Student: One glutamine on the target, a tail fiber assembly protein from Desulfuromonadia, touches both chains of the starting antibody Fv.

The target is: MKAYQFNEATGLYEGEIFEDSATLPYVGGVTTVAPPEYGAGQVPVFDAAAQQWELLPVAIVRQLILGRNQ

The starting design is: VH: QVQLQESGPGLVKPSETLSLTCTVSGGKNIFPLLYYGWIRQPPGKGLEWIGSIQGSGSTNYNPSLKSRVTISVDTSKNQFSLKMNSMTAADTAVYYCARLYPYEESWTSTGGSFYVMYWGQGTLVTVSS VL: QSALTQPPSVSGAPGQRVAISCTGSSANIGAGNYVHWYQQLPRTAPKLLIYGNSNRPSGVPDRFSGSQSGTSASLVITGLQPEDEADYFCQSEDSSLNALVFGTGTKVTVL

This is the structural model for those sequences.
């Protein structure tokens, strides 16, 4: 079953993965909701509370990542 | 998805203060990093940027309005607000709250590149006695 | 008044090409600041159409394209459709004012 990975701390999209449907509920940081198409300067970020992707500007996501790695 | 909703009175008396609130729902809970703004449009006319705020509290105002405008945030409620003093009939307009994105282009040395990614539905504010 | 000038109206028949100019100055578009475009359908809020001069957000048809040169920008609509009848606004930042500035707006009429 095709699924989509996201970083659990930031929500940043990390690519597609293929996972067994029986194990999928137990794998963290994945969703079956496909990210939207996105353009220059934007990246998909998963909102786990809403179970939806949000397109955020790269500048903001970079700050989000740097803040967590400090 | 991200939604913005304006709330406040639709009628304001001349010389009084307009007070509007925008409630942001949906989206990632990183409100202090995000940028928001207020934009207005007189009936049948163009768009005018009023001001912007980063969720951490930093503001930037339209120079022509700056003396009578205050934008503020309440991060606990995912809200930001507009206060505009000394309202006149010329201030009758649809007021939009907005979420602004910085456009980053790594090969450019220019400054400002903000665009409006999400618009609220707008609320008509009429200034009349 | 905004710092960006647009023609008040343009028109075309279905399937035709229309172009909307956005003329700025050395303080905004000519300073290298990006141009963004919004579509406003009748009695609705504006919607992002083009950002960063030429990028289309998801859901915007490829018949909409943007470009920038010098102190001006252009929005082109090819294959004009009846649903394209709307007001179109350009927007940039003015470095001398440290402000967002909108164009004067263009009404597109589909004949």

Tutor: That is target Q42. Binder residues are labelled heavy or light and numbered sequentially along each chain, without an antibody numbering scheme. All structures and binding effects here are computed, not measured.

Student: Are heavy K28L, Y36E and M117Q together enhancing, neutral or detrimental?

Tutor: Detrimental, by prediction. Heavy K28 originally packs against target V45 and hydrogen-bonds to the T10 backbone, with a backbone bond to E54 too. Heavy M117 grazes target Q42, and heavy Y36 has no steady contact. The variant has no reliable pose to explain the loss, so the start remains our reference.

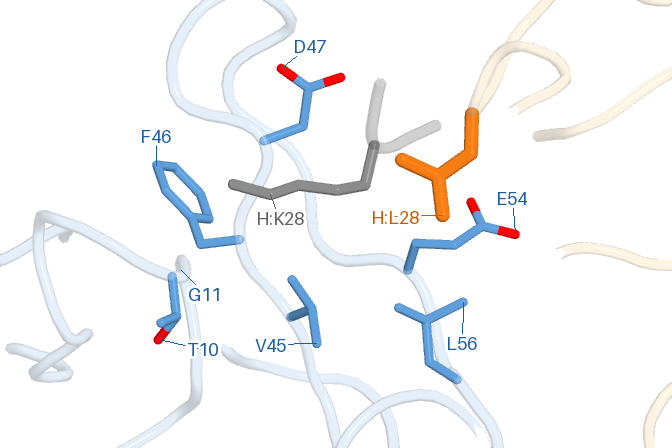
Heavy K28L near target T10, V45 and E54, with the old side chain gray, the new one orange and target residues blue. The close-ups each come from a single predicted structure, whose polar contacts are dashed; the text counts only contacts that most of the models share.

Student: True or false: heavy K28L and P102N with light P57Q make a weaker binder.

Tutor: False, predicted binding strengthens, and this becomes the reference. Heavy L28 gives up target T10 and V45 but keeps the E54 backbone bond and meets L56, a suitably nonpolar partner. Light Q57 hydrogen-bonds to target Q42, where proline has no steady contact. Heavy N102 only brushes target P57 and A59, losing proline's packing there and on I60.

Elsewhere, heavy F31, L34 and Y103 gain packing, heavy L33 and Y35 lose some, and heavy E104 loses its salt bridge to target R62. No single change can take the credit.

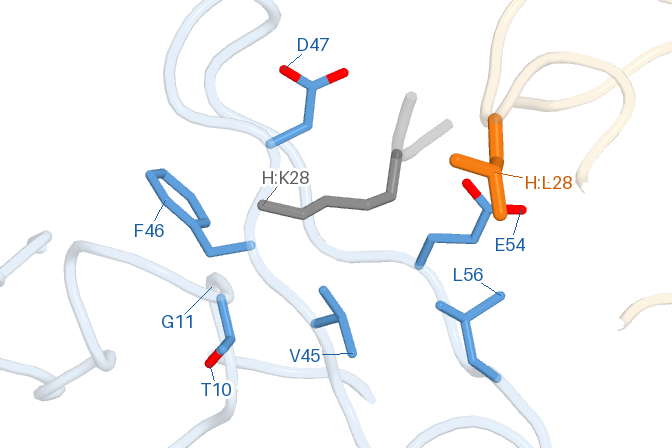
Heavy K28L beside target V45, E54 and L56.

Student: Do heavy Y101R, E104K and Y118H make the association less stable?

Tutor: Yes, much less stable in the prediction, with no dependable pose. In the reference, heavy Y101 lies against target L55, L56 and P57 and hydrogen-bonds to the L55 backbone. Heavy E104 rests on target A59, and heavy Y118 skims target E54. Positive charges may suit this largely nonpolar stretch poorly.

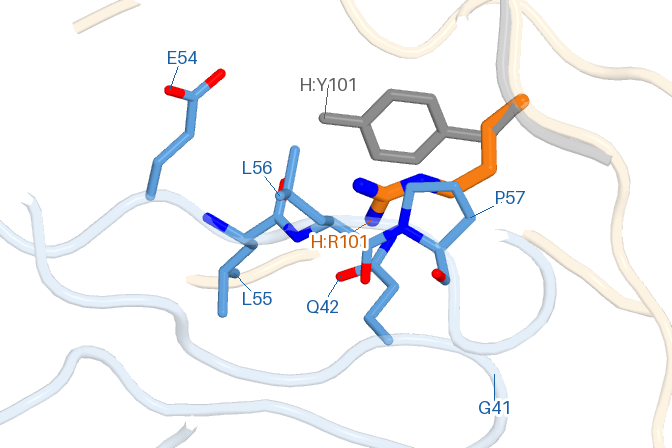
Heavy Y101R laid onto the earlier pose, near target L55, L56 and P57.

Student: Quick check on heavy E104I with light Y51N: gain, loss or wash?

Tutor: A large predicted loss, without a trustworthy pose. Heavy E104 contacts only target A59, while light Y51, a framework residue, lies against target Q42 and hydrogen-bonds to the A40 backbone. Asparagine may be too short to do both.

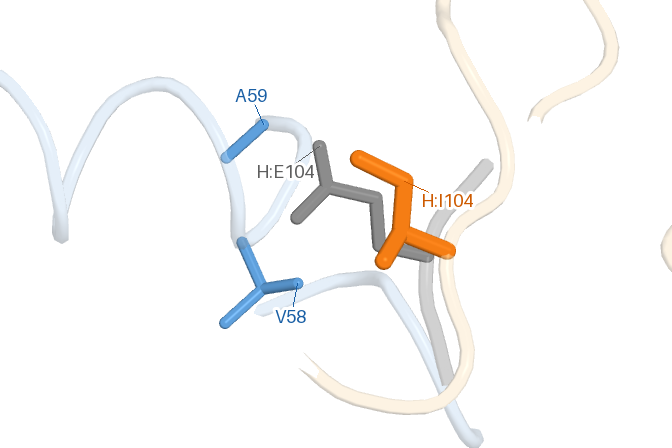
Heavy E104I laid onto the earlier pose, near target V58 and A59.

Student: I'm thinking about heavy L34F and M117V with light Y51A. Worth it?

Tutor: Probably not; binding is predicted to fall sharply, and the placement is uncertain. Alanine removes the ring and hydroxyl of light Y51. Phenylalanine might crowd target P57 and I60, where heavy L34 fits. Heavy M117 has only glancing contacts to lose.

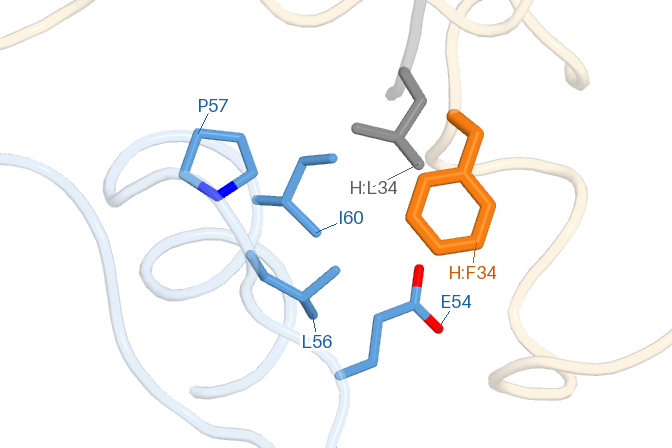
Heavy L34F beside target P57 and I60.

Student: I need a short answer: what is the expected effect of heavy L33Y, E104D and S106D?

Tutor: They are expected to enhance binding, and all join the reference. In CDR-H1, heavy Y33 contacts target Q63 and L64, whereas leucine contacts I60 and Q63. A ring with a polar tip may suit that mixed surface. Neither aspartate keeps a steady contact, so the packing on target A59 and the faint touch on V58 disappear. The contacts don't show which change helps.

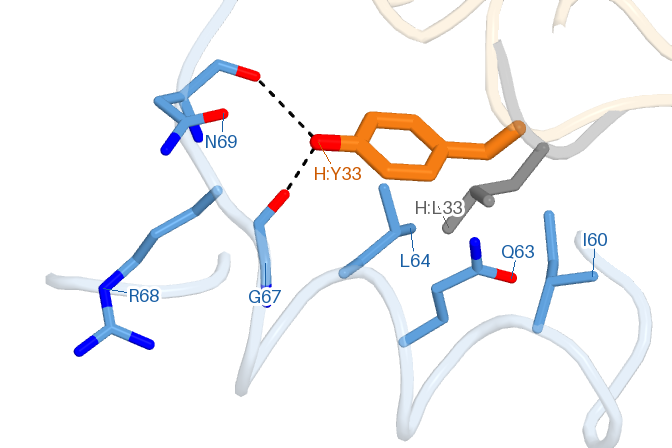
Heavy L33Y beside target I60, Q63 and L64.

Student: How would you classify heavy Y33V and Y101N with light Y51L: enhancing, neutral or detrimental?

Tutor: Strongly detrimental, as modelled, and no convincing pose emerges. These tyrosines cover target Q63 and L64, L55 through P57, and A40 and Q42, respectively. Smaller side chains probably cannot span the same surfaces.

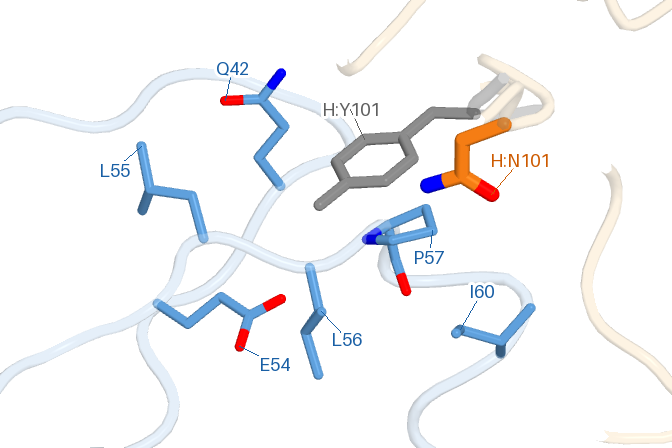
Heavy Y101N laid onto the earlier pose, near target L55, L56 and P57.

Student: True or false: heavy Y103L with light Y51T weakens binding.

Tutor: True, predicted binding becomes much weaker. Heavy Y103 lies over target A40 and G41, small residues that plausibly leave room for a flat ring; leucine merely grazes A40. Light T51 loses the tyrosine's hold on target A40 and Q42. The binder shifts, and new packing by heavy M117 and light N55 apparently cannot compensate.

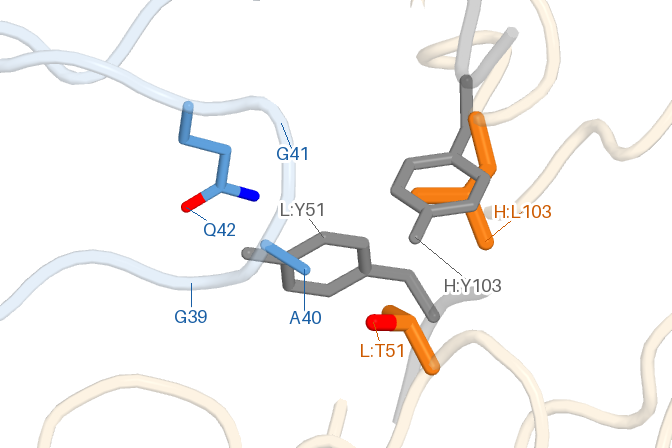
Light Y51T and heavy Y103L around target A40, G41 and Q42.

Student: Do heavy R99N, Y101M and Y103I destabilize the complex?

Tutor: Yes, its computed stability falls greatly, leaving no reliable pose. Neutral asparagine cannot reproduce the salt bridge from heavy R99 to target E54. Methionine and isoleucine remain hydrophobic but lack the rings that CDR-H3 sets against target L55 through P57 and the A40 loop.

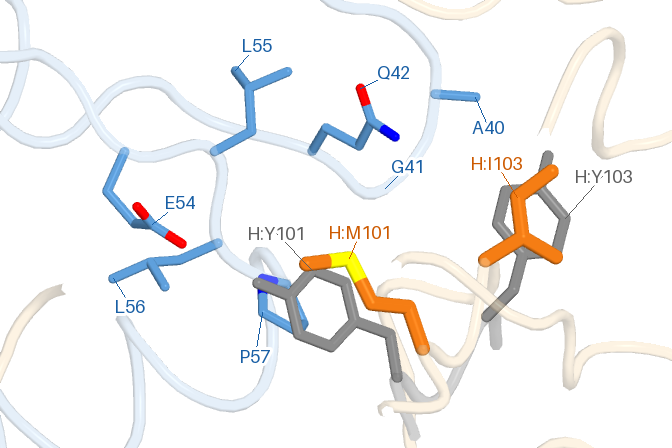
Heavy Y101M and Y103I near target A40, G41, L55 and P57.

Student: Heavy G27P, Y33D and Y101F: gain, loss or wash?

Tutor: Loss, and a large one by prediction. Heavy F101 keeps its packing but loses the bond to the target L55 backbone, suggesting the hydroxyl matters. However, heavy D33 also trades target Q63 and L64 for I60, an awkward partner for a charge. Heavy P27 packs against target Q52 and E54, exceeding glycine's faint contacts, without rescuing the design.

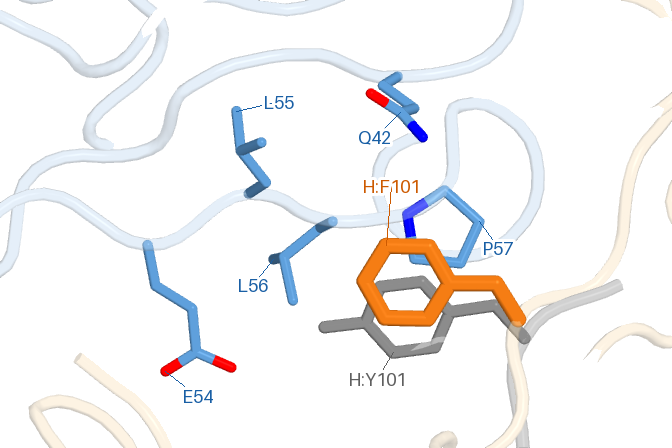
Heavy Y101F beside target L55, L56 and P57.

Student: Are heavy L28V and R99Y with light S58Q worth making?

Tutor: Probably not; a steep drop in binding is predicted, with the pose unresolved. In the reference, heavy L28 nestles among target V45, D47, E54 and L56, which valine may struggle to reach. Tyrosine cannot form the salt bridge to target E54, and glutamine may be too long to keep light S58's bond to the target E37 backbone.

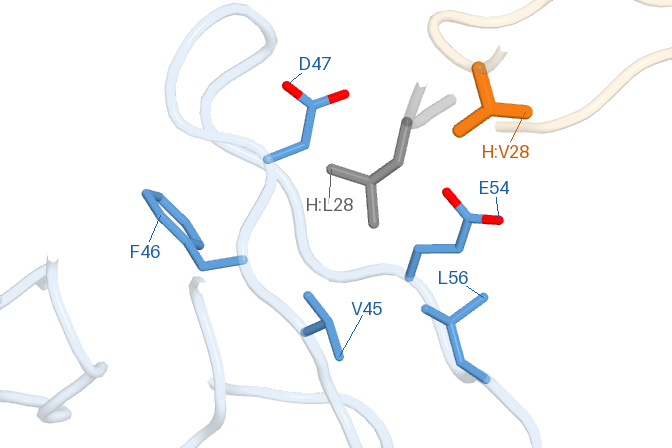
Heavy L28V laid onto the earlier pose, near target V45, D47, E54 and L56.

Student: Briefly, what should I expect from heavy Y101E with light Y51D and Q57H?

Tutor: They are expected to diminish binding greatly, and no credible pose appears. Both tyrosines bond to target backbone, at L55 and A40. Carboxylates lack their rings and normally cannot donate hydrogen bonds. Histidine may also disturb light Q57's bond to target Q42.

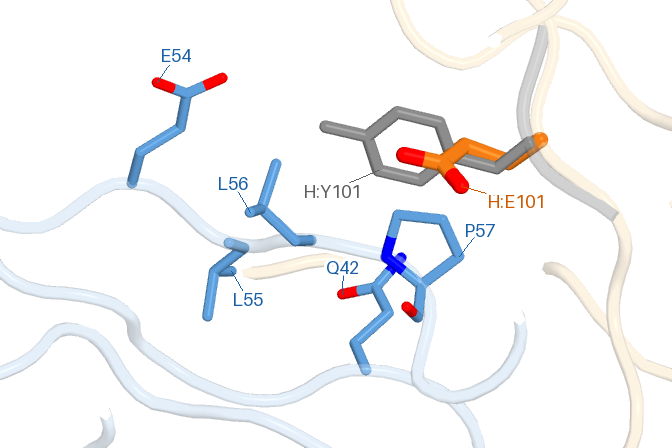
Heavy Y101E laid onto the earlier pose, near target E54, L55 and P57.

Student: Classify heavy P32G with Q54H: enhancing, neutral or detrimental?

Tutor: Enhancing, in the prediction, so both enter the reference. Neither position steadily touches the target before or after. Elsewhere, heavy I30 gains packing on target I60, and heavy W107 on the target helix at V61 and I65. Glycine might let CDR-H1 settle differently, but direct contacts don't explain the gain.

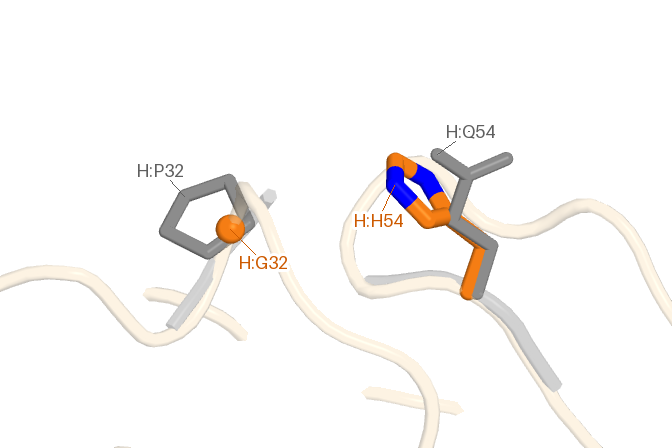
Heavy Q54H and P32G, with no target residue close enough to draw.

Student: True or false: heavy Y115F with light S58Y gives a weaker binder.

Tutor: True, far weaker as modelled. Without its hydroxyl, heavy F115 loses the hydrogen bond to target Q42 and hardly contacts it. Light Y58 exchanges serine's bond to the target E37 backbone for packing on P36. Some CDR-H1 packing on target P57 and I60 also goes. Nonpolar contact seems a poor substitute for these bonds.

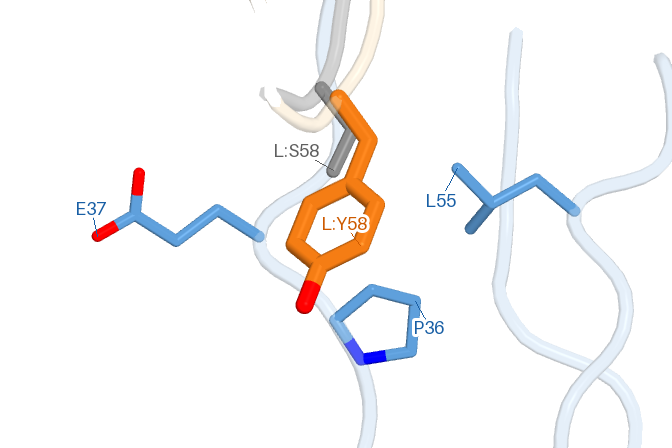
Light S58Y near target P36, E37 and L55.

Student: Do light Y51W and N55D make the association less stable?

Tutor: Yes, predicted stability drops steeply. Tryptophan covers target G39, A40 and Q42 but loses tyrosine's backbone bond, so an aromatic ring alone may not suffice. Light residue 55 just brushes target A40 either way. Other contacts rearrange, including heavy Y103 leaving target G41.

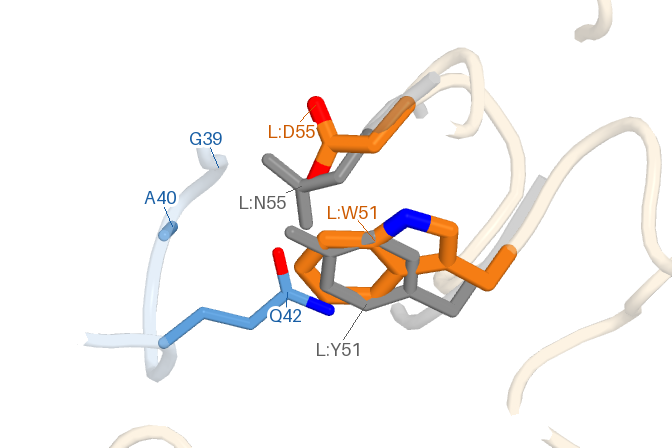
Light Y51W and N55D beside target G39, A40 and Q42.

Student: Quick check on heavy G27Y and Y33F with light S58N: gain, loss or wash?

Tutor: A large computed loss, with no dependable pose. Tyrosine may crowd target D47 and E54, which heavy G27 skims. Phenylalanine removes heavy Y33's hydroxyl, at a position contacting target I60 and Q63, and asparagine may miss light S58's backbone partner, target E37. Their effects cannot be separated.

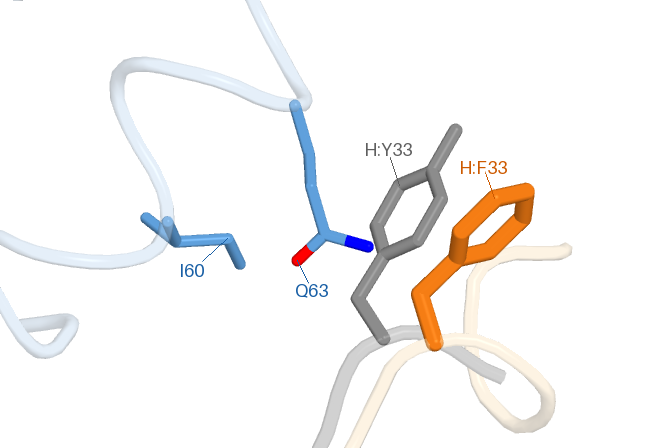
Heavy Y33F laid onto the earlier pose, near target I60 and Q63.

Student: Which design is best overall?

Tutor: The one carrying heavy K28L, P32G, L33Y, Q54H, P102N, E104D and S106D with light P57Q. It is predicted to bind far better than the start, with a confidently modelled interface.

Its sequence is: VH: QVQLQESGPGLVKPSETLSLTCTVSGGLNIFGYLYYGWIRQPPGKGLEWIGSIHGSGSTNYNPSLKSRVTISVDTSKNQFSLKMNSMTAADTAVYYCARLYNYDEDWTSTGGSFYVMYWGQGTLVTVSS VL: QSALTQPPSVSGAPGQRVAISCTGSSANIGAGNYVHWYQQLPRTAPKLLIYGNSNRQSGVPDRFSGSQSGTSASLVITGLQPEDEADYFCQSEDSSLNALVFGTGTKVTVL

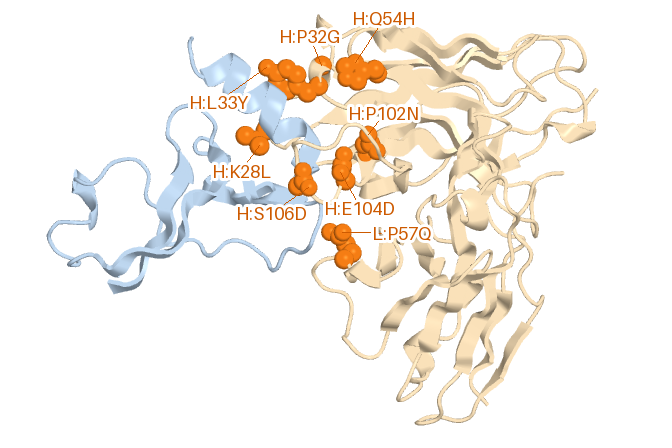
The whole final complex, with the target pale blue, the binder pale orange and side chains that differ from the start as orange spheres.

Student: What does this target want from a binder?

Tutor: The predictions favor hydrophobic and aromatic side chains along its strands and helix. Heavy L28 covers target V45, and heavy I30, Y33 and L34 surround target I60. Heavy W107 lies against target V58, V61, R62 and I65, while the ring of heavy Y103 covers the target loop at A40 and G41.

They also favor well-placed polar groups: the positive charge of heavy R99 opposite target E54, hydrogen bonds from heavy Y115 and light Q57 to target Q42, and small light S58 at the target E37 backbone. Tyrosines at heavy 101 and light 51 combine packing with bonds to the target backbone at L55 and A40.

Every design replacing either of those tyrosines is predicted to bind far worse, though always alongside other changes. The predictions therefore argue against shrinking or charging these rings, removing the salt bridge to target E54, or trading the bonds to target E37, A40, Q42 and L55 for packing alone.